# Questioning a Small Binder for a Response Regulator

The target is a response regulator from Alphaproteobacteria, possibly one domain of it. The binder is a 71-residue miniprotein.

Target sequence: MVVDDSVVIRGLIGRWVDEERATAVVASHRNGRLAVEDVKRANPDVVVLDIEMPDMDGLTALPLLLKEKPGLVVIIASTLSRRNAEISLKALSLGAADYVPKPEGNSRVTTSPEFRRELIEKIISLGERARRRGQRPMSATLAMQARSASAPA

Starting binder sequence: SEEEKEEFKKLFHKLIRLVKKLRYIEQIIKDLRKNKKSDDDDEIIKALEKLRKEIKKEISKGLKKLRKFDI

In silico complex, binder last:
């Protein structure tokens, strides 16, 4: 799930996520309120959450998202400034999993391979760790089915 | 300056690690209080609470330094 008030940022991050085989965008929202309303239905493994949003900011949305899906991985994405650093540290204290700095301005985001690489690496690694903690027994079920198909001689 | 920006990043990353460590310690204290098995757990809780206070002091000190940057 991608939550950012910029249509350019949402679109770009969404594109990068869908270009990865391990990840897919399940929802995209322009503010925290819409994200909180949709998180149960969308059931994301990872939320990329902007902290500077006009309707419901990321710091307000974060505890509500975690209440709706305990163990949800929330990655804070914001520009590196004194104010945003303080807000991001607060978000981490409230349960956000990590932080990724955005370059300043939409044009720098579109041309920053470092931002793309760091964000995608964290989505994959933190999302896979979260899925292992909530591990579905599908692999174990398939192994048990295979053993049952091998009748003892 | 680039030097000031690099100094800010180092401090911010240190603060990130301290906040994550604080959260972990607070969770351990919570779990021990909920599942107290002996008086030895009280001594463990006291030691962890002292460490918690030290980390909070380091976070507070680091935040004061962070606020001095013009970034």
């Amino acid at each position: 799930m991608v939550v950012d008030d910029s249509v350019v940022i949402r679109g770009l991050i969404g594109r990068w996520v869908d270009e990865e085989r391990a990840t897919a965008v399940v929802a995209s929202h322009r503010n925290g309120r819409l994200a909180v309303e949709d998180v149960k239905r969308a059931n994301p493994d990872v939320v990329v959450l902007d902290i500077e949003m006009p309707d419901m900011d990321g710091l307000t949305a974060l505890p509500l998202l975690l209440k709706e899906k305990p163990g949800l991985v929330v990655i804070i994405a914001s520009t590196l400034s004194r104010r945003n650093a303080e807000i991001s540290l607060k978000a981490l204290s409230l349960g956000a999993a990590d932080y990724v700095p955005k370059p300043e301005g939409n044009s720098r985001v579109t041309t920053s391979p470092e931002f793309r690489r760091e964000l995608i690496e964290k989505i994959i690694s933190l999302g896979e760790r979260a899925r292992r903690r909530g591990q579905r027994p599908m692999s174990a079920t398939l192994a048990m089915q295979a053993r049952s198909a091998s009748a003892p001689a | 300056s680039e030097e000031e920006k690099e100094e800010f990043k180092k401090l911010f990353h240190k603060l990130i690690r301290l906040v994550k460590k604080l959260r972990y310690i607070e969770q351990i204290i919570k779990d021990l209080r909920k599942n107290k098995k002996s008086d030895d757990d009280d001594e463990i809780i006291k030691a962890l609470e002292k460490l918690r206070k030290e980390i909070k002091k380091e976070i507070s000190k680091g935040l004061k330094k962070l606020r001095k940057f013009d970034i």

Where do they meet? The binder's helix 1 lays Phe8, Phe12, Leu15, Ile16 and Val19 against a largely greasy target surface that includes Leu80, Ala85, Leu89, Leu92 and Tyr99. Around that row sit polar links. The binder's Lys20 forms a salt bridge with the target's Asp98, and its Arg23 hydrogen-bonds to the backbone of the target's Leu92 and Ala96. From helix 2, Arg67 pairs with the target's Glu86, while the backbone of Phe69, in the tail, hydrogen-bonds to the target's Arg82.

Structures and outcomes here are all computed; no experiment stands behind them. Each step is compared with the running best, which at first is the starting design.

## Lysine 20 to phenylalanine

Lys20 sits on helix 1, paired with the target's Asp98. What does replacing lysine 20 with phenylalanine do to the binder's affinity for the target?

Affinity is predicted to increase, and this replacement is carried forward in a new running best. The salt bridge disappears, and Phe20 instead lies against the target's Leu92, Ala97, Gln145, Ala146 and Ala149, in a pose that shifts somewhat. A likely reason is that a large nonpolar ring suits this mostly nonpolar surface better than a single charge pair does.

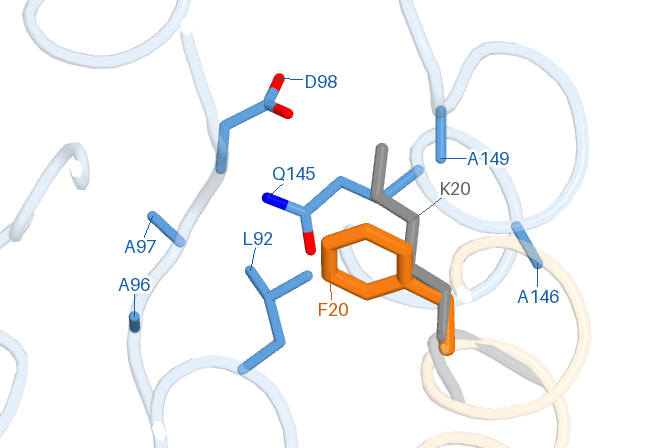
Lysine 20 to phenylalanine, with the old side chain in gray, the new one in orange and the target's residues, including Leu92, Ala97 and Gln145, in blue. Here and below, any dashes link polar atoms that lie close in one sampled model; the discussion ignores those that don't recur across predictions.

## Histidine 13 to tryptophan

His13, also on helix 1, rests on the target's Ser150. Would replacing histidine 13 with tryptophan hurt the binder's grip?

No, the grip is predicted to hold about steady, and the running best stays. Trp13 reaches more of the target: Tyr99, Ala149, Ser150, Ala151 and Pro152. The binder's Arg17 also gains a hydrogen bond to the backbone of Ala149. Why so much added contact brings no predicted gain, the contacts do not say.

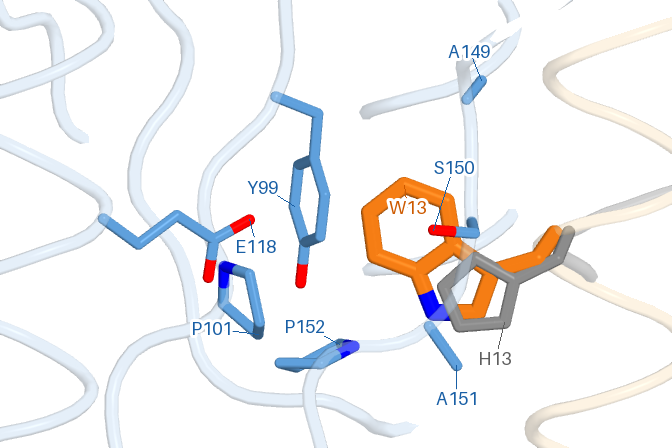
Histidine 13 to tryptophan, beside the target's Tyr99, Ala149, Ser150 and Pro152.

## Aspartate 31 to glycine, lysine 37 to alanine

Asp31 lies toward the end of helix 1 and Lys37 in the loop after it; neither holds the target steadily. Does this pair of replacements hurt or help binding?

Neither, by the prediction, so the running best is kept. Gly31 and Ala37 make no lasting contact either. With nothing gained or lost at the interface, a level result is probably what one should expect.

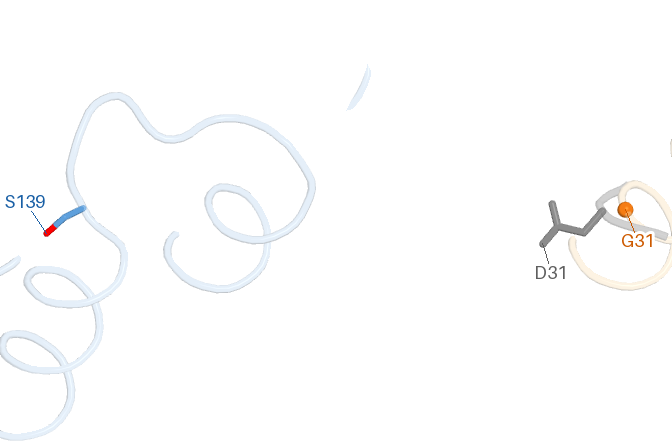
Aspartate 31 to glycine, with the target's Ser139.

## Glutamine 27 to methionine

Gln27 on helix 1 leans on the target's Met138. What is the effect on affinity of replacing glutamine 27 with methionine?

No discernible effect is predicted, and the running best stands. Met27 keeps Met138 and adds the target's Ser139 and Leu142. The nonpolar side chain is evidently tolerated here, but its extra contacts do not translate into a better prediction.

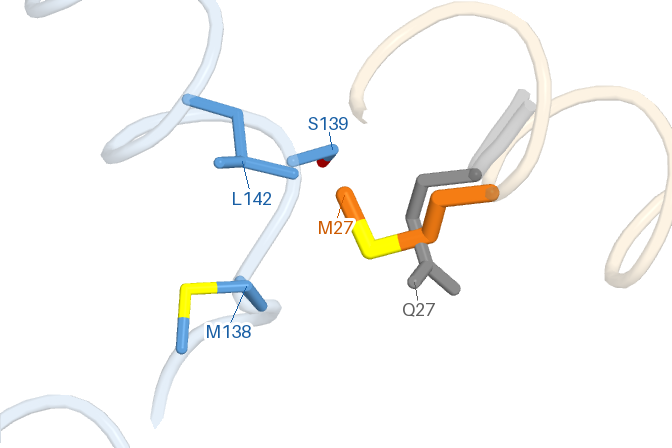
Glutamine 27 to methionine, near the target's Met138, Ser139 and Leu142.

## Histidine 13 to tyrosine, phenylalanine 20 to leucine, arginine 23 to asparagine, isoleucine 71 to valine

Three of these positions are on helix 1; Ile71 ends the tail, lightly touching the target's Ser81 and Arg82. Would the four replacements together hurt the binder's grip?

No, it is predicted to stay about level, and the running best is unchanged. Contacts thin out: Tyr13 only brushes the target's Tyr99 and Pro101, Leu20 has a looser hold than Phe20, and Asn23 keeps the bond to the backbone of Leu92 but loses the one to Ala96. In return, Val71 gains a backbone hydrogen bond with Arg82, and the binder's Ile16 reaches Tyr99. These gains may offset the losses, though the combination hides each one's share.

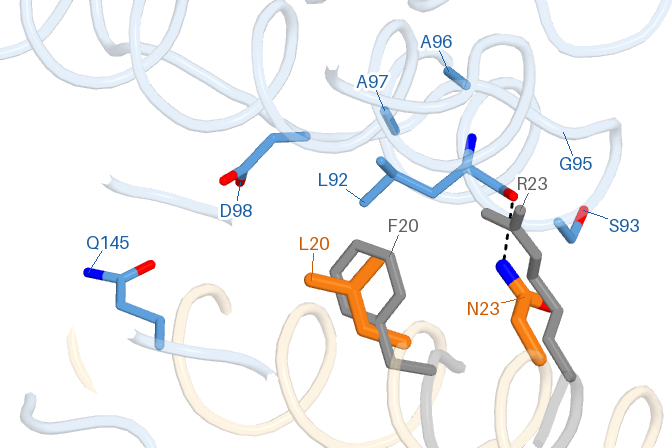
Phenylalanine 20 to leucine and arginine 23 to asparagine, near the target's Leu92, Ala96 and Asp98.

## Arginine 17 to leucine

Arg17 on helix 1 has only a faint touch on the target's Ala146 and Ala149. Does replacing arginine 17 with leucine hurt or help?

Neither, according to the prediction; the running best remains. Leu17 touches the same two alanines just as faintly. The charge was probably doing little here, so losing it costs little.

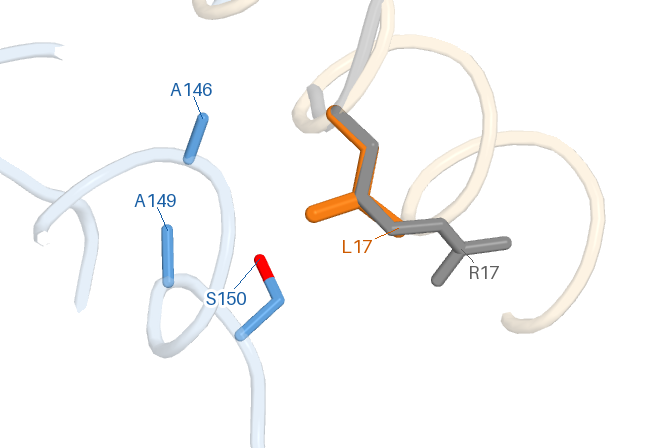
Arginine 17 to leucine, by the target's Ala146, Ala149 and Ser150.

## Leucine 15 to phenylalanine, isoleucine 16 to valine

These neighbors sit mid-helix, Leu15 on the target's Leu89 and Ile16 on its Leu92. What happens to affinity when both are replaced?

Affinity is predicted to decrease sharply, and the running best is retained. The model no longer settles on a trustworthy placement, so no new contacts can be read. One side chain grows and the other shrinks, which may upset a close fit, but the pair cannot show which matters more.

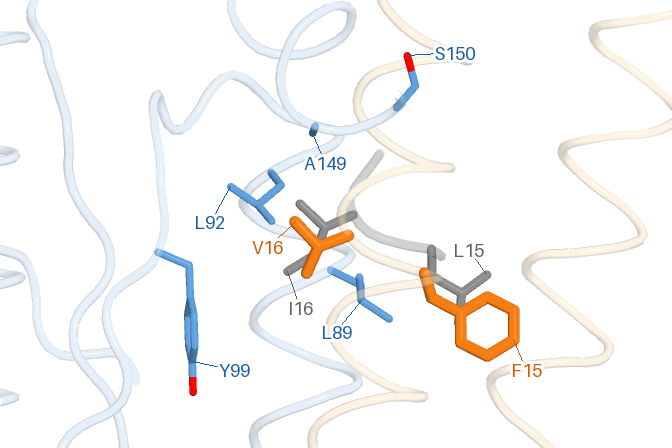
Leucine 15 to phenylalanine and isoleucine 16 to valine, near the target's Leu89, Leu92 and Tyr99.

## Phenylalanine 12 to alanine, lysine 21 to arginine, arginine 23 to histidine, arginine 67 to leucine

Phe12 lies on the target's Leu80, Ala85, Leu89 and Tyr99. Lys21 grazes Ala146, Arg23 holds backbone, and Arg67 pairs with Glu86. Would replacing all four hurt the grip?

Yes, binding is predicted to weaken greatly, so the running best stays. Again the placement is too uncertain to read. The set removes a large aromatic ring and a charge that faces Glu86, either of which could plausibly hurt; no single replacement can be blamed.

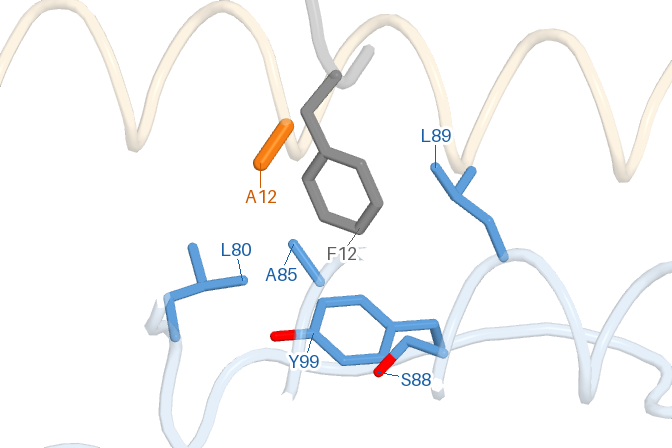
Phenylalanine 12 to alanine, facing the target's Leu80, Ala85, Leu89 and Tyr99.

## Isoleucine 71 to aspartate

Ile71, the last residue, lightly touches the target's Ser81 and Arg82. Does replacing isoleucine 71 with aspartate hurt or help?

It hurts, and by a large margin in the prediction; the running best holds. Yet Asp71 forms a salt bridge with Arg82, which looks favorable on paper. The contacts do not explain the drop, a reminder that one new charge pair need not mean a better design.

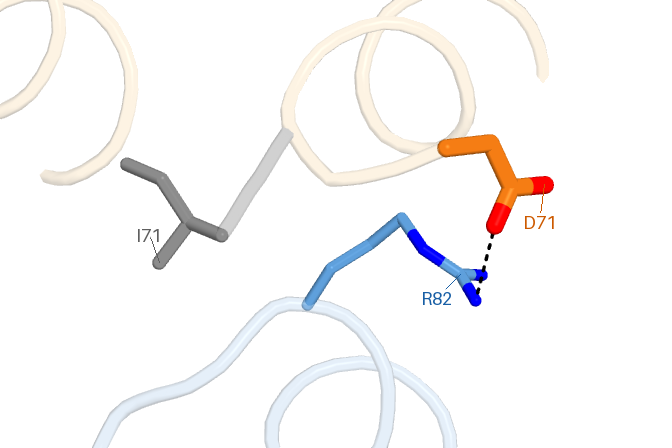
Isoleucine 71 to aspartate, with the target's Arg82.

## Phenylalanine 8 to tyrosine

Phe8, near the start of helix 1, covers the target's Leu80, Ser81, Arg82 and Ala85. How does replacing phenylalanine 8 with tyrosine affect affinity?

Affinity is predicted to fall steeply, and the running best is kept. The model offers no dependable pose for Tyr8. The replacement adds just one hydroxyl, so a likely reading is that this spot tolerates added polarity poorly.

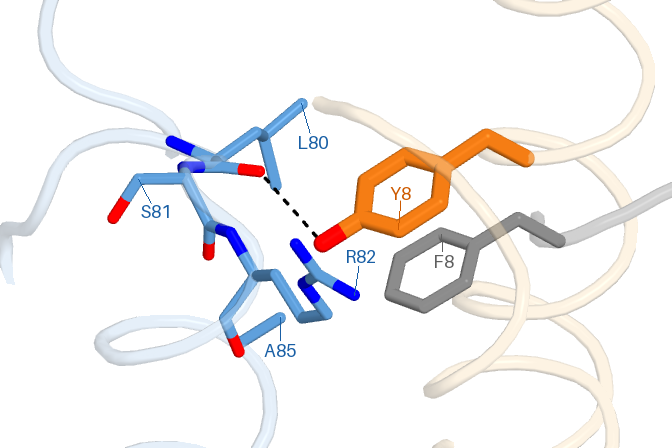
Phenylalanine 8 to tyrosine, near the target's Leu80, Ser81, Arg82 and Ala85.

## Lysine 9 to glutamate, phenylalanine 69 to leucine

Lys9 on helix 1 rests on the target's Leu80, and the backbone of Phe69 bonds to Arg82. Would these two replacements hurt the grip?

Yes, binding is predicted to weaken, and the running best remains. Oddly, Glu9 still rests on Leu80, Leu69 keeps its backbone bond, and the binder's Ile71 even gains Ser81. The contacts leave the loss unexplained, and the pair leaves its source open.

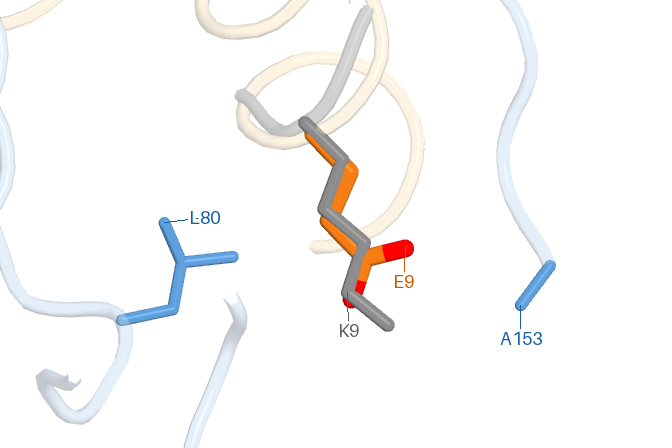
Lysine 9 to glutamate, near the target's Leu80 and Ala153.

## Glutamine 27 to leucine

Position 27 returns, with Gln27 still on the target's Met138. Does replacing glutamine 27 with leucine hurt or help?

Neither; the prediction is level and the running best stands. Leu27 keeps Met138 and adds Leu142. As with methionine, a nonpolar side chain appears acceptable here without being an evident advantage.

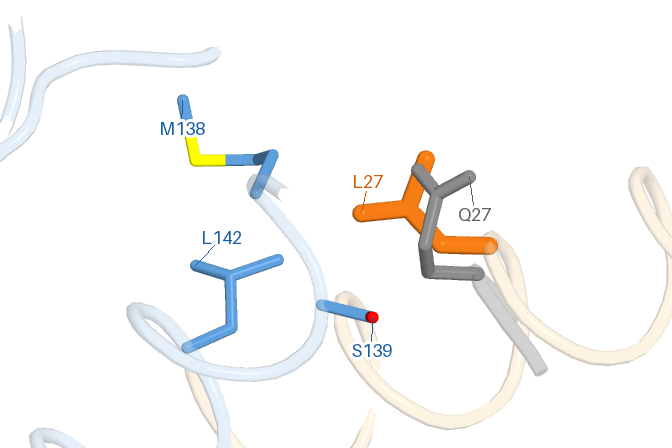
Glutamine 27 to leucine, with the target's Met138, Ser139 and Leu142.

## Histidine 13 to tyrosine, aspartate 31 to glycine, asparagine 35 to histidine, lysine 37 to alanine

Three of these replacements have appeared before; the new one is at Asn35, in the loop after helix 1, with no steady hold on the target. What do the four do to affinity together?

Affinity is predicted to increase, and all four are carried forward in a new running best. His35 rests on the target's Ala140, and its backbone bonds to Arg147. Ala37 now meets Arg147, as does the binder's Leu32, which also reaches Ala143; Asp41 forms a salt bridge with Arg147. Gly31 and Tyr13 touch only lightly. The gain probably reflects this newly engaged loop region, but credit cannot be divided among the four.

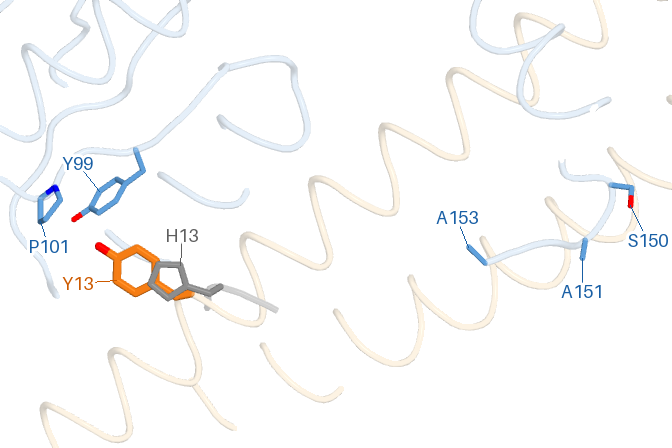
Histidine 13 to tyrosine, near the target's Tyr99, Pro101 and Ser150.

## Leucine 15 to isoleucine, histidine 35 to asparagine, lysine 65 to glutamate, isoleucine 71 to valine

Leu15 holds Leu89, His35 holds Ala140 and Arg147, Lys65 on helix 2 holds nothing steadily, and Ile71 brushes the tail's neighbors. Would these replacements hurt the grip?

Yes, it is predicted to weaken, so the running best stays. Ile15 keeps Leu89, and Val71 gains a backbone bond with Arg82. Asn35 keeps its backbone bond to Arg147 but loses Ala140, and the binder's Phe12 loses Ser88. Those lost contacts may contribute, though the mixture proves nothing about any one position.

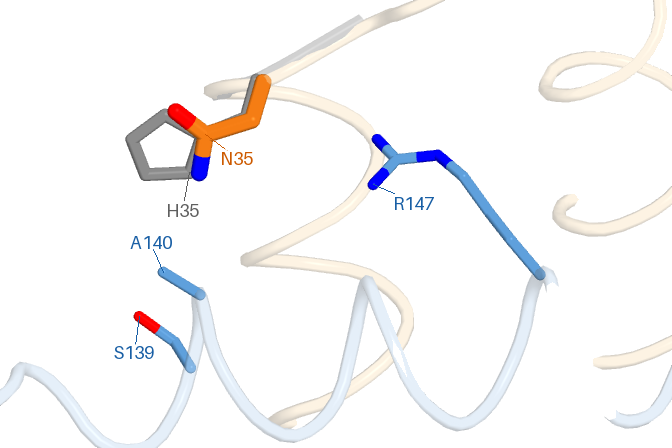
Histidine 35 to asparagine, near the target's Ser139, Ala140 and Arg147.

## Isoleucine 16 to methionine

Ile16 touches the target's Leu92 and Tyr99. Does replacing isoleucine 16 with methionine hurt or help?

Neither, by the prediction; the running best is unchanged. Met16 keeps Leu92 but gives up Tyr99, while Ile71 gains a backbone bond with Arg82. Methionine is also nonpolar and of similar size, which may be why it is tolerated.

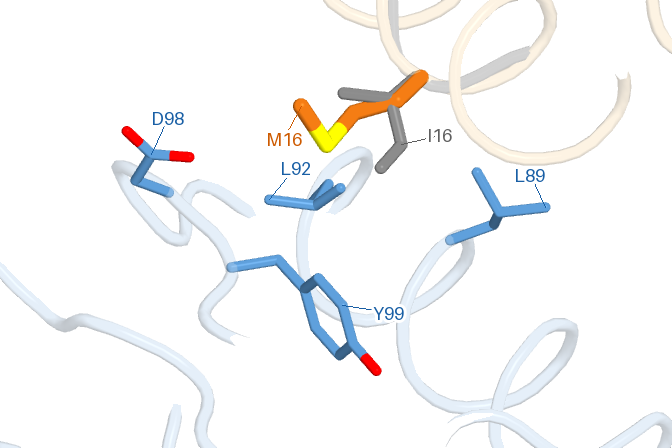
Isoleucine 16 to methionine, near the target's Leu89, Leu92 and Tyr99.

## Phenylalanine 12 to valine, isoleucine 44 to valine

Phe12 spans the target's Leu80, Ala85, Ser88, Leu89 and Tyr99; Ile44 on helix 2 meets Ser150. What is the effect on affinity of trimming both to valine?

Affinity is predicted to decrease, and the running best is kept. Val12 loses Ser88 and Leu89, and Val44 loses its hold altogether. The binder's Tyr13 gains Pro101 and a hydrogen bond to Glu118, but its Lys5 comes near the like-charged Arg108. Smaller side chains probably cover this surface less well, though the two positions remain entangled.

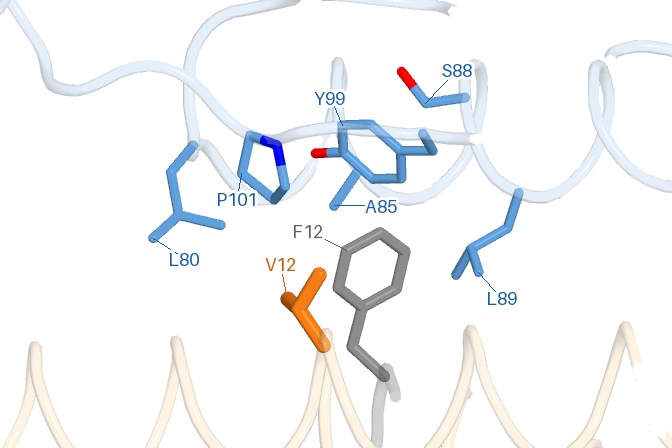
Phenylalanine 12 to valine, near the target's Leu80, Ser88, Leu89 and Tyr99.

## Arginine 23 to glycine, arginine 67 to tyrosine

Arg23 bonds to the backbone of the target's Leu92 and Ala96, and Arg67 pairs with Glu86. Would these two replacements hurt the grip?

Yes, and severely, according to the prediction; the running best stays. Gly23 has no side chain with which to hold the target. Tyr67 does hydrogen-bond to Glu86 and touch Arg82, but it carries no positive charge to answer the glutamate. Either loss may matter; the pair does not separate them.

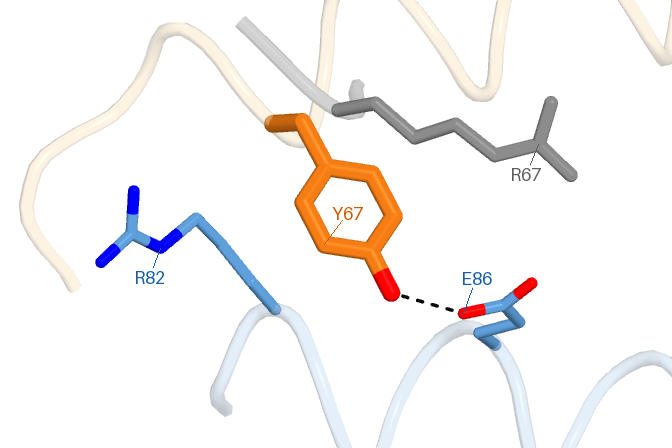
Arginine 67 to tyrosine, with the target's Arg82 and Glu86.

## Lysine 5 to methionine, isoleucine 28 to leucine

Lys5, near the start of helix 1, has no steady partner, while Ile28 rests on the target's Leu142. Does this pair hurt or help?

It helps, by the prediction, and both replacements join a new running best. Leu28 keeps Leu142 and adds Gln145 and Ala146, and Met5 lightly touches Leu80. Nearby, His35 gains Ser139 and Ile44 gains Arg147, though Tyr24 loses Leu142 and Ala37 loses Arg147. The broader nonpolar contact around Leu28 may help, but Met5 came with it.

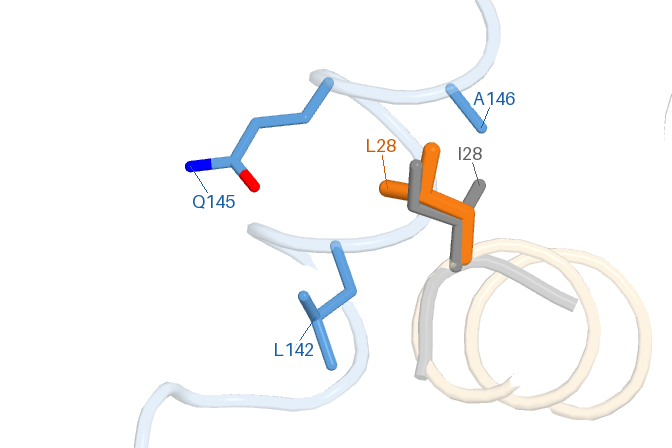
Isoleucine 28 to leucine, near the target's Leu142, Gln145 and Ala146.

## The design that remains

The last running best is the overall best, predicted to be far better than the starting design. It carries phenylalanine at 20, tyrosine at 13, glycine at 31, histidine at 35, alanine at 37, methionine at 5 and leucine at 28.

Final binder sequence: SEEEMEEFKKLFYKLIRLVFKLRYIEQLIKGLRKHKASDDDDEIIKALEKLRKEIKKEISKGLKKLRKFDI

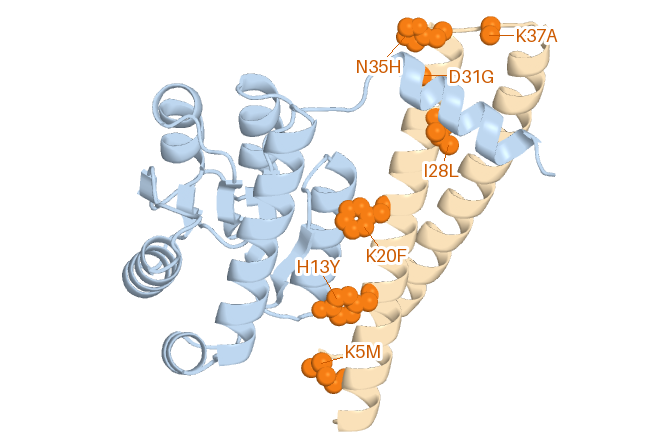
The whole final complex, with the target in pale blue, the binder in pale orange and the side chains that differ from the start as orange spheres.

## What this target wants from a binder

The predictions favor a helix with a continuous nonpolar face. Phe8 is the clearest case: even tyrosine, tried alone, is strongly disfavored. At 12 a large aromatic looks best, since both smaller versions come with losses, though always in company. Leucine at 15 is the safest choice on similarly mixed evidence, and 16 accepts isoleucine or methionine. At 20, phenylalanine is favored over lysine; leucine appears only in a mixed set that comes out level.

Charge belongs at the edges. Keeping Arg67 opposite the target's Glu86 and Arg23 at the backbone of Leu92 and Ala96 seems prudent, although every test of either is combined with others, and one set containing asparagine at 23 holds level. Farther along, nonpolar residues at 28 and 32, His35 in the loop and Asp41 facing the target's Arg147 extend the interface, with shared credit.

What should be avoided? Above all, a polar group at position 8, an acid at position 71 despite its apparent partner, and trimming the large side chain at 12. Positions 17 and 27 are forgiving, so effort there promises little. And more contact alone is no guarantee: tryptophan at 13 touches much more of the target, with no predicted gain.